The target is a bacterial CBS domain-containing protein.

Target sequence: MKVKDVMLEEIPKLSRNDGLLKAVGLFSSFDLDIIPVVDEDNNYIGVVRKRDLIWPFLSFLEEDTERGISVVMDYPSIYLIDDVMEWDYPSVEGEKDIATAIGMMEAESLEAIPVVEEGRLIGILTNSIILNLFFPETPS

Starting nanobody (VHH), numbered sequentially along the chain: QVQLVESGGGLVQPRGSLRLSCAASGFTSSIFLVSWYRQAPGKEREMVSTILIDNGRTNYSDSVKGRFTISRDNAKNTVYLHMNSLKPEDTAVYYCNAVTKSSEPWGQGTQVTVSS

Modelled complex:
């Protein structure tokens, strides 16, 4: 069983020059813990993690609809993906066995890993996909 | 499928105003957010503004904050960029981009030229 056989293929992606609010919107709309970052040719160059937006930028995320926030929320001068992305986040080739990919995810404590083919992004493998593969709740 | 068509560009004097429109068609209910980008000759494309469709939250690049306003009309499936206090540095092709679960379509672009 290869990674490409079970990966999620139609996933959101970001560019370095995208605004941070786009990442927030994508995380709100997709059930993903990371979003891959690609260049103009769809080469994989890194990720944005949902959790990394929470801790250093909590006040930005807390500017939802319900709270007054004492941090300078009306002066966000660093809100490009390039400012927050992780460049060295691991990826896996689509031709790899699932067991190899699970081993990589465990070794690096990853909940999701981008899937590439010759450096180009082709999908994502998540713990949810792996769990549902081995413990299917609803046969179709 | 979602298709986007920009309009409203043109030639304007410094300190002038323009309103750009991004009209969406097709499965427009699938759009989660819309952004405006711009690209001047010889420069990389840059983010201008983003609006989240579900809650109306907005974001602006520092270069346009306080001068530009993004807004939406969901009944018309249209997002606007209201540009005030225009400068020669705002001269660029302006593109709208939408995000859905299956695609991130782009419009064809509309030229904005601010005479010096």

The structures and binding changes described here are all computed predictions, with nothing measured in the lab.

Our model estimates that Glu104Gln greatly diminishes binding. In the starting design, which is the first template, Glu104 in CDR3 forms a salt bridge with target Lys22. Glutamine is about the same size and can still hydrogen bond, but it has no charge, and the model cannot place this mutant on the target with confidence. That suggests the starting interface leans heavily on the charge pair. Glu104 stays.

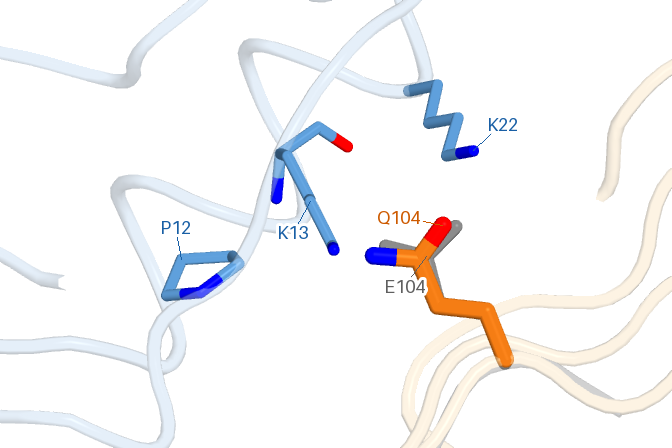
Glu104Gln overlaid on the template's pose, with the old side chain in gray, the new one in orange, and target Pro12, Lys13 and Lys22 in blue. Each close-up shows one of several predicted models, with close polar atoms joined by dashes; the text follows the consensus of the predictions, so the two can differ.

In our computational screen, Phe32Gln + Val99Ala is predicted to weaken binding severely. The template's Phe32, in CDR1, rests against target Ser29 and Phe30, while Val99 in CDR3 only grazes target Lys22 and Leu26. No reliable binding arrangement emerges for the mutant. A polar amide may be a poor neighbor for the target's Phe30 ring, but with two mutations made together, neither can be assigned the blame. The template is unchanged.

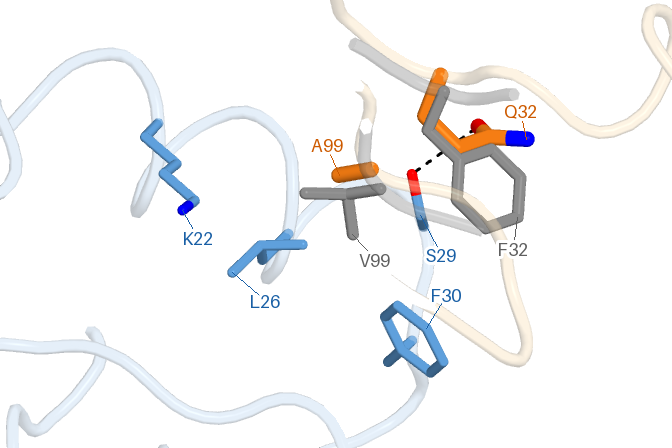
Phe32Gln + Val99Ala, with target Lys22, Leu26, Ser29 and Phe30.

For the Val99Ile mutant, we'd expect binding to be much weaker than the template's. Isoleucine adds one carbon to a side chain that lightly brushes target Lys22 and Leu26, which could in principle fill a gap. Instead, the predicted complex becomes uncertain. One reading is that there is less room here than the light contact implies. The mutation is dropped.

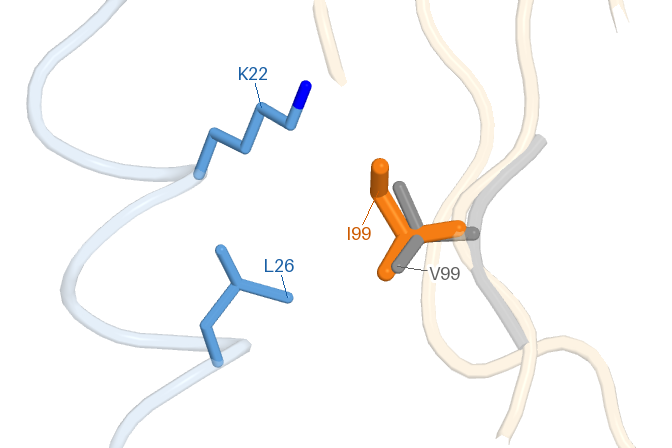
Val99Ile superimposed on the template's pose, beside target Lys22 and Leu26.

Next is Thr50Phe + Arg57Lys, and binding to the target drops sharply, per the model. Both CDR2 residues lie against target Leu21 in the template, whereas the mutant has no dependable placement. Phenylalanine is far bulkier than threonine and might crowd that leucine. Lysine keeps arginine's charge but lacks its flat guanidinium group. The two effects cannot be separated, and neither mutation is kept.

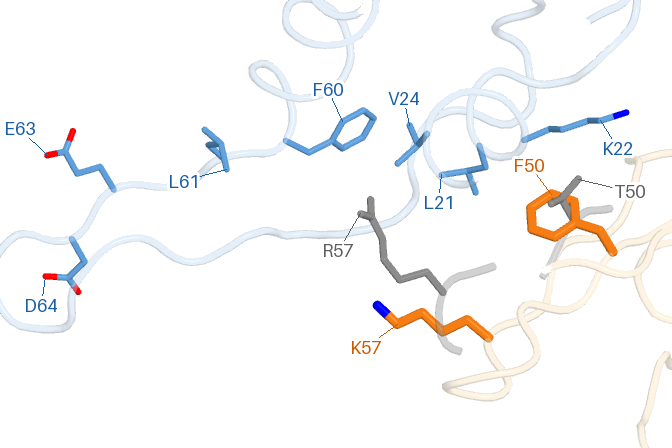
Thr50Phe + Arg57Lys, with target residues including Leu21, Lys22 and Val24.

Binding under Phe32Leu is predicted to improve. Leucine touches target Ser29 and Phe30 just as phenylalanine does, so this CDR1 position appears not to need an aromatic ring. The unchanged partners don't explain the gain, though a smaller hydrophobic side chain may fit more comfortably against them. Phe32Leu becomes part of the template.

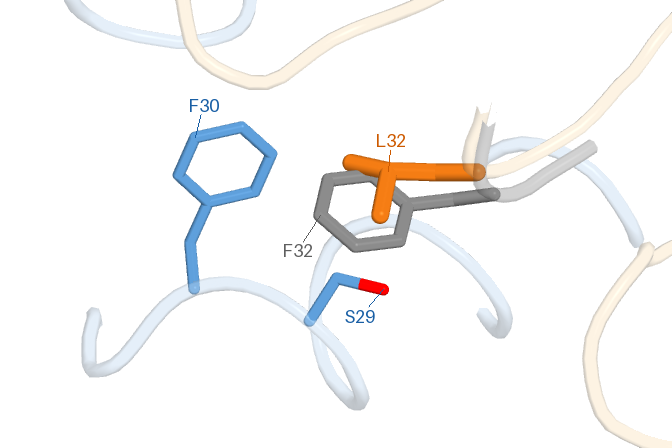
Phe32Leu next to target Ser29 and Phe30.

Glu104Gln is now made on the Leu32 template, and the predicted outcome is a decline in binding. The salt bridge to target Lys22 disappears, and Gln104 hydrogen bonds to the backbone of target Lys13. Meanwhile, the binder's framework Tyr37 picks up a hydrogen bond to target Lys22. The penalty is milder than in the starting design, but these neutral bonds apparently do not make up for the lost charge pair. The template keeps Glu104.

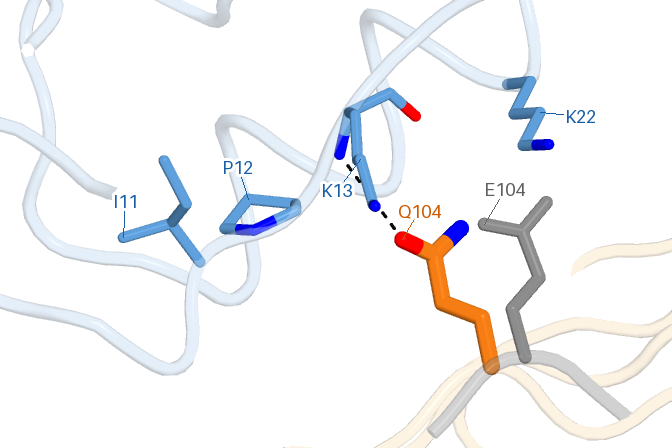
Glu104Gln, with target Ile11, Pro12, Lys13 and Lys22.

Our model estimates that Asn59Asp boosts binding. Asn59 in CDR2 sits against target Leu21, and aspartate keeps that contact while also reaching target Ser77. Elsewhere, a salt bridge between binder Lys65 and target Asp74 is lost. Because asparagine and aspartate are nearly the same shape, the new negative charge is a plausible cause, although the contacts show no charged partner for it. Asp59 joins Leu32 in the template.

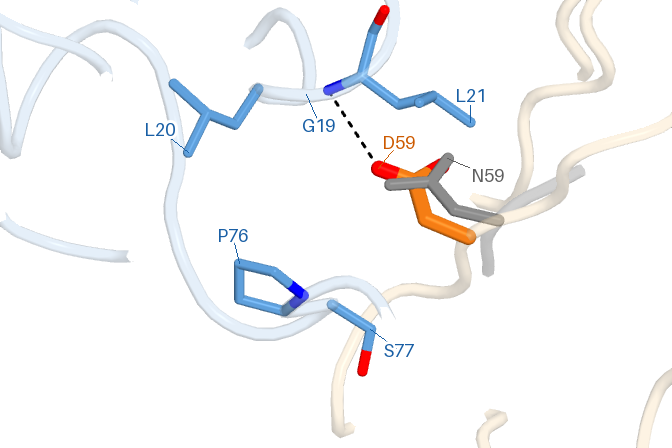
Asn59Asp, with target Gly19, Leu20, Leu21, Pro76 and Ser77.

In our screen, Leu52His is predicted to weaken binding drastically. Leu52 in CDR2 covers target Leu21 and Gly25, about one helical turn apart. Glycine's lack of a side chain leaves a shallow hollow on a helix, which an aliphatic group can fill well. Histidine is flatter and more polar, so it probably suits this patch poorly, and the model finds no convincing complex. Leu52 is retained.

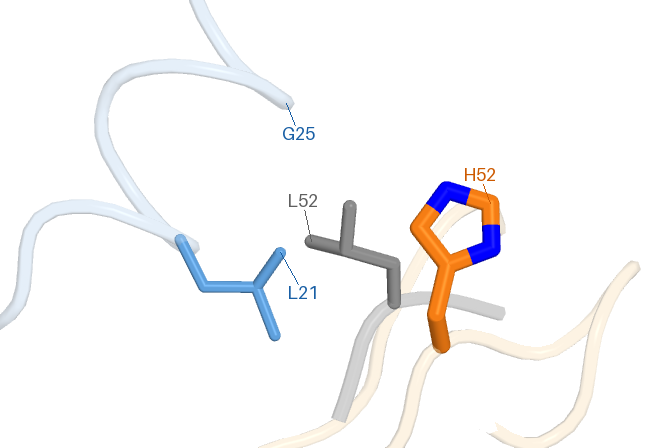
Leu52His beside target Leu21 and Gly25.

For the Val99Ala mutant, we'd expect stronger binding than the template's. In the current template, Val99 presses against target Leu26. Alanine only skims that residue, and the binder's Leu33 in CDR1 gains contact with it. Trimming position 99 may let its neighbors settle onto the helix, which would also fit the poor prediction for the larger isoleucine. It casts suspicion on Phe32Gln in the earlier pair too, although that template was different. Ala99 is carried forward.

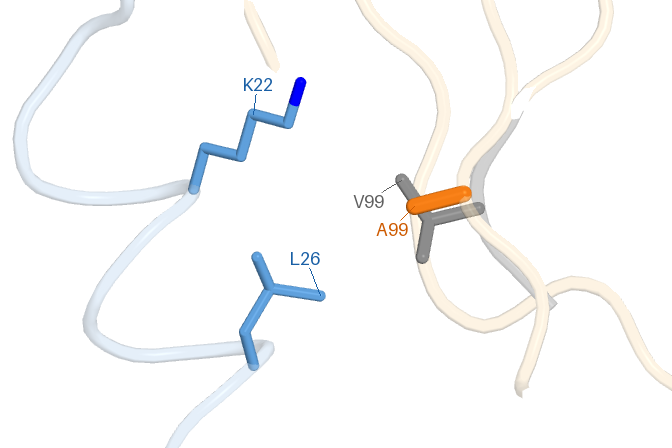
Val99Ala, with target Lys22 and Leu26.

With Lys101Met + Glu104Gln, both in CDR3, binding to the target rises, per the model. Lys101 lies against target Phe30 and hydrogen bonds to the backbone of target Ser29. Methionine gives up that bond but keeps the contact with the ring, now through an uncharged, hydrophobic side chain. Gln104 again trades the salt bridge to target Lys22 for a hydrogen bond to the backbone of target Lys13. This time, both Tyr37 and Asn97 on the binder gain hydrogen bonds to target Lys22.

It is tempting to credit methionine, since Glu104Gln alone was unfavorable twice. However, Lys101Met is not tested alone, and the template has since acquired Asp59 and Ala99, so glutamine may simply be better accommodated now. The pair also removes one positive and one negative charge, preserving the loop's net charge. Both mutations enter the template.

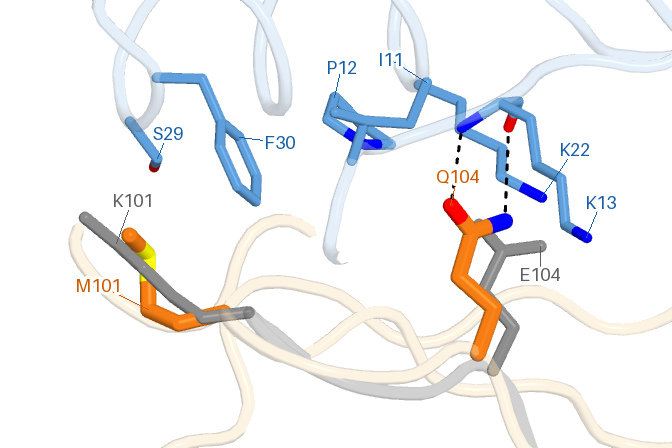
Lys101Met + Glu104Gln, with target residues including Lys13, Lys22, Ser29 and Phe30.

Binding under Arg57Met is predicted to stay about the same. Arginine and methionine both lean on target Leu21, which suggests that this CDR2 contact depends more on a long nonpolar stretch of side chain than on a positive charge. With no clear gain, the template keeps Arg57.

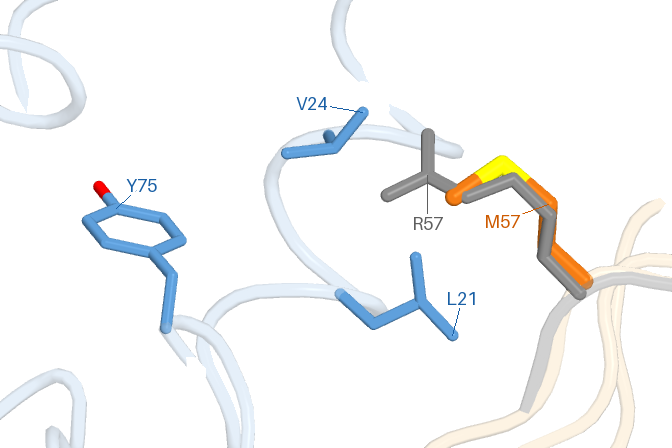
Arg57Met, with target Leu21, Val24 and Tyr75.

The binder next receives Asp59Thr + Ser102Lys, and the computed outcome is a steep decline in binding. In this template, Asp59 contacts target Leu21, and Ser102 in CDR3 makes only glancing contact with target Glu10. A lysine could conceivably pair with that glutamate, but the mutant's placement is too uncertain to show any such bond. Threonine removes the charge at position 59 and adds a branch near the backbone. Either mutation could be responsible, and both are discarded.

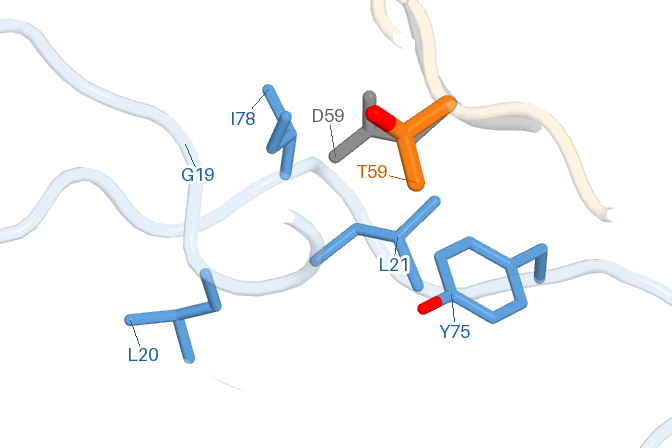
Asp59Thr overlaid on the template's pose, with target Gly19, Leu20, Leu21, Tyr75 and Ile78.

Our model estimates that Leu52Ser + Asn97Gln strongly diminishes binding. Serine is small and polar, so it is unlikely to cover target Leu21 and Gly25 as leucine does. In CDR3, glutamine carries its amide one carbon farther out than Asn97, which could spoil the hydrogen bond to target Lys22. The mutant yields no well-defined complex. This agrees with the histidine result at position 52, but does not isolate either mutation. The template stands.

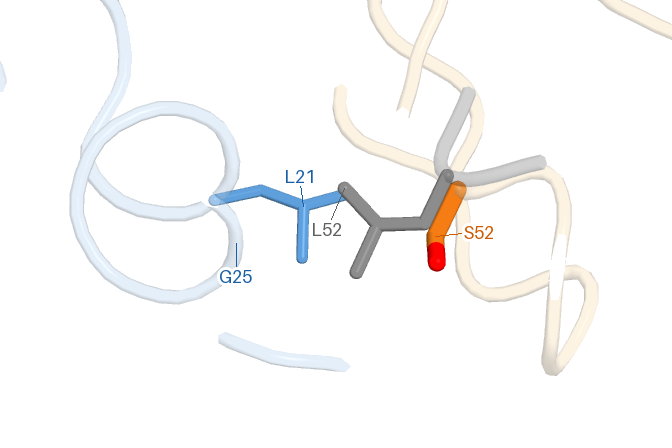
Leu52Ser next to target Leu21 and Gly25.

In our screen, Asp54Glu is predicted to leave binding essentially unchanged. Neither side chain makes a lasting contact with the target from this CDR2 position, so lengthening it while keeping the charge presumably disturbs little. Asp54 remains.

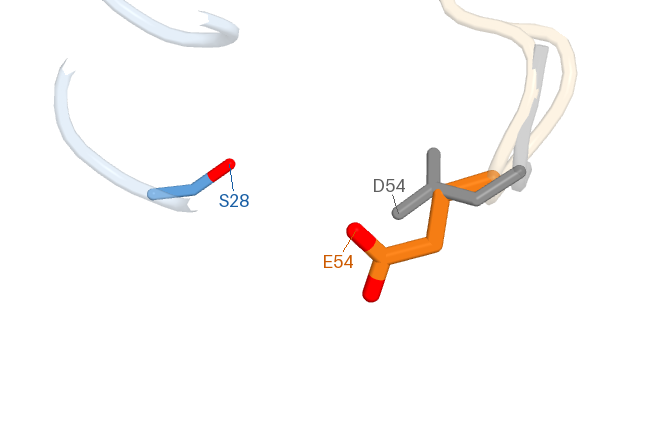
Asp54Glu, shown with target Ser28.

For the Asp59Asn mutant, we'd expect binding to be far weaker than the template's. Aspartate rests against target Leu21, and restoring the original asparagine leaves the model unsure where the nanobody sits. The direction matches the earlier gain from Asn59Asp and points again to the carboxylate. The contacts don't explain the size of the drop, especially as the starting design tolerates asparagine. Asp59 is kept.

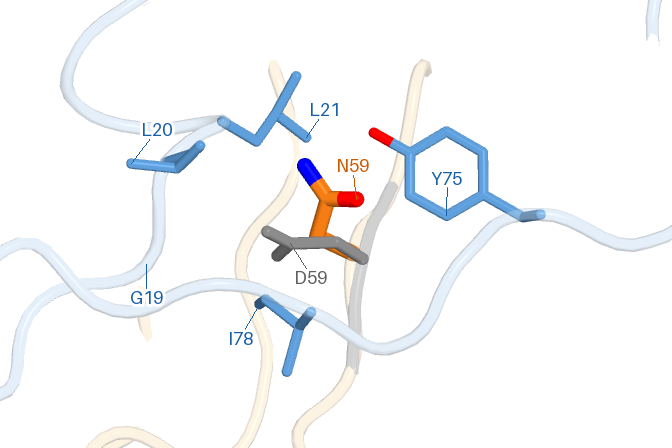
Asp59Asn superimposed on the template's pose, with target Gly19, Leu20, Leu21, Tyr75 and Ile78.

The best design overall is Phe32Leu + Asn59Asp + Val99Ala + Lys101Met + Glu104Gln. It has a confidently modelled interface and is predicted to bind far better than the starting nanobody.

Final sequence: QVQLVESGGGLVQPRGSLRLSCAASGFTSSILLVSWYRQAPGKEREMVSTILIDNGRTDYSDSVKGRFTISRDNAKNTVYLHMNSLKPEDTAVYYCNAATMSSQPWGQGTQVTVSS

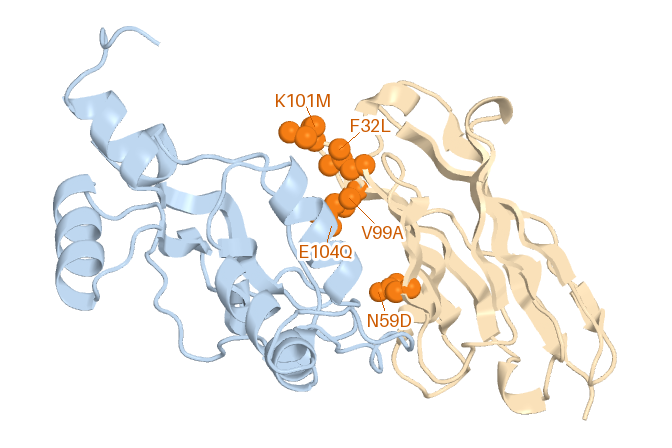
The whole final complex, with the target in pale blue, the binder in pale orange, and side chains that differ from the start as orange spheres.

For this target, the predictions favor medium-sized hydrophobic side chains along the helix carrying Leu21, Gly25 and Leu26, and on Phe30 just beyond it. Binder Leu52 covers target Leu21 and Gly25, binder Leu33 spans target Lys22, Gly25 and Leu26, and binder Leu32 and Met101 meet target Phe30. Position 99 does best with a small alanine. Beside target Leu21, binder position 59 favors aspartate, while position 57 accepts either arginine or methionine.

The predictions also favor giving target Lys22 polar partners, through either a salt bridge from binder Glu104 or hydrogen bonds from binder Tyr37 and Asn97, with Gln104 bonding to the backbone of target Lys13. The framework contributes as well, with Tyr37 bonding to target Asp18 and Arg45 making a backbone hydrogen bond with target Asn17. On the binder, the predictions argue against polar replacements for Leu52, extra bulk at position 99, loss of the carboxylate at position 59, and neutralizing Glu104 on its own. Glutamine at position 32 and phenylalanine at position 50 are suspect too, though each was seen only in a double mutant.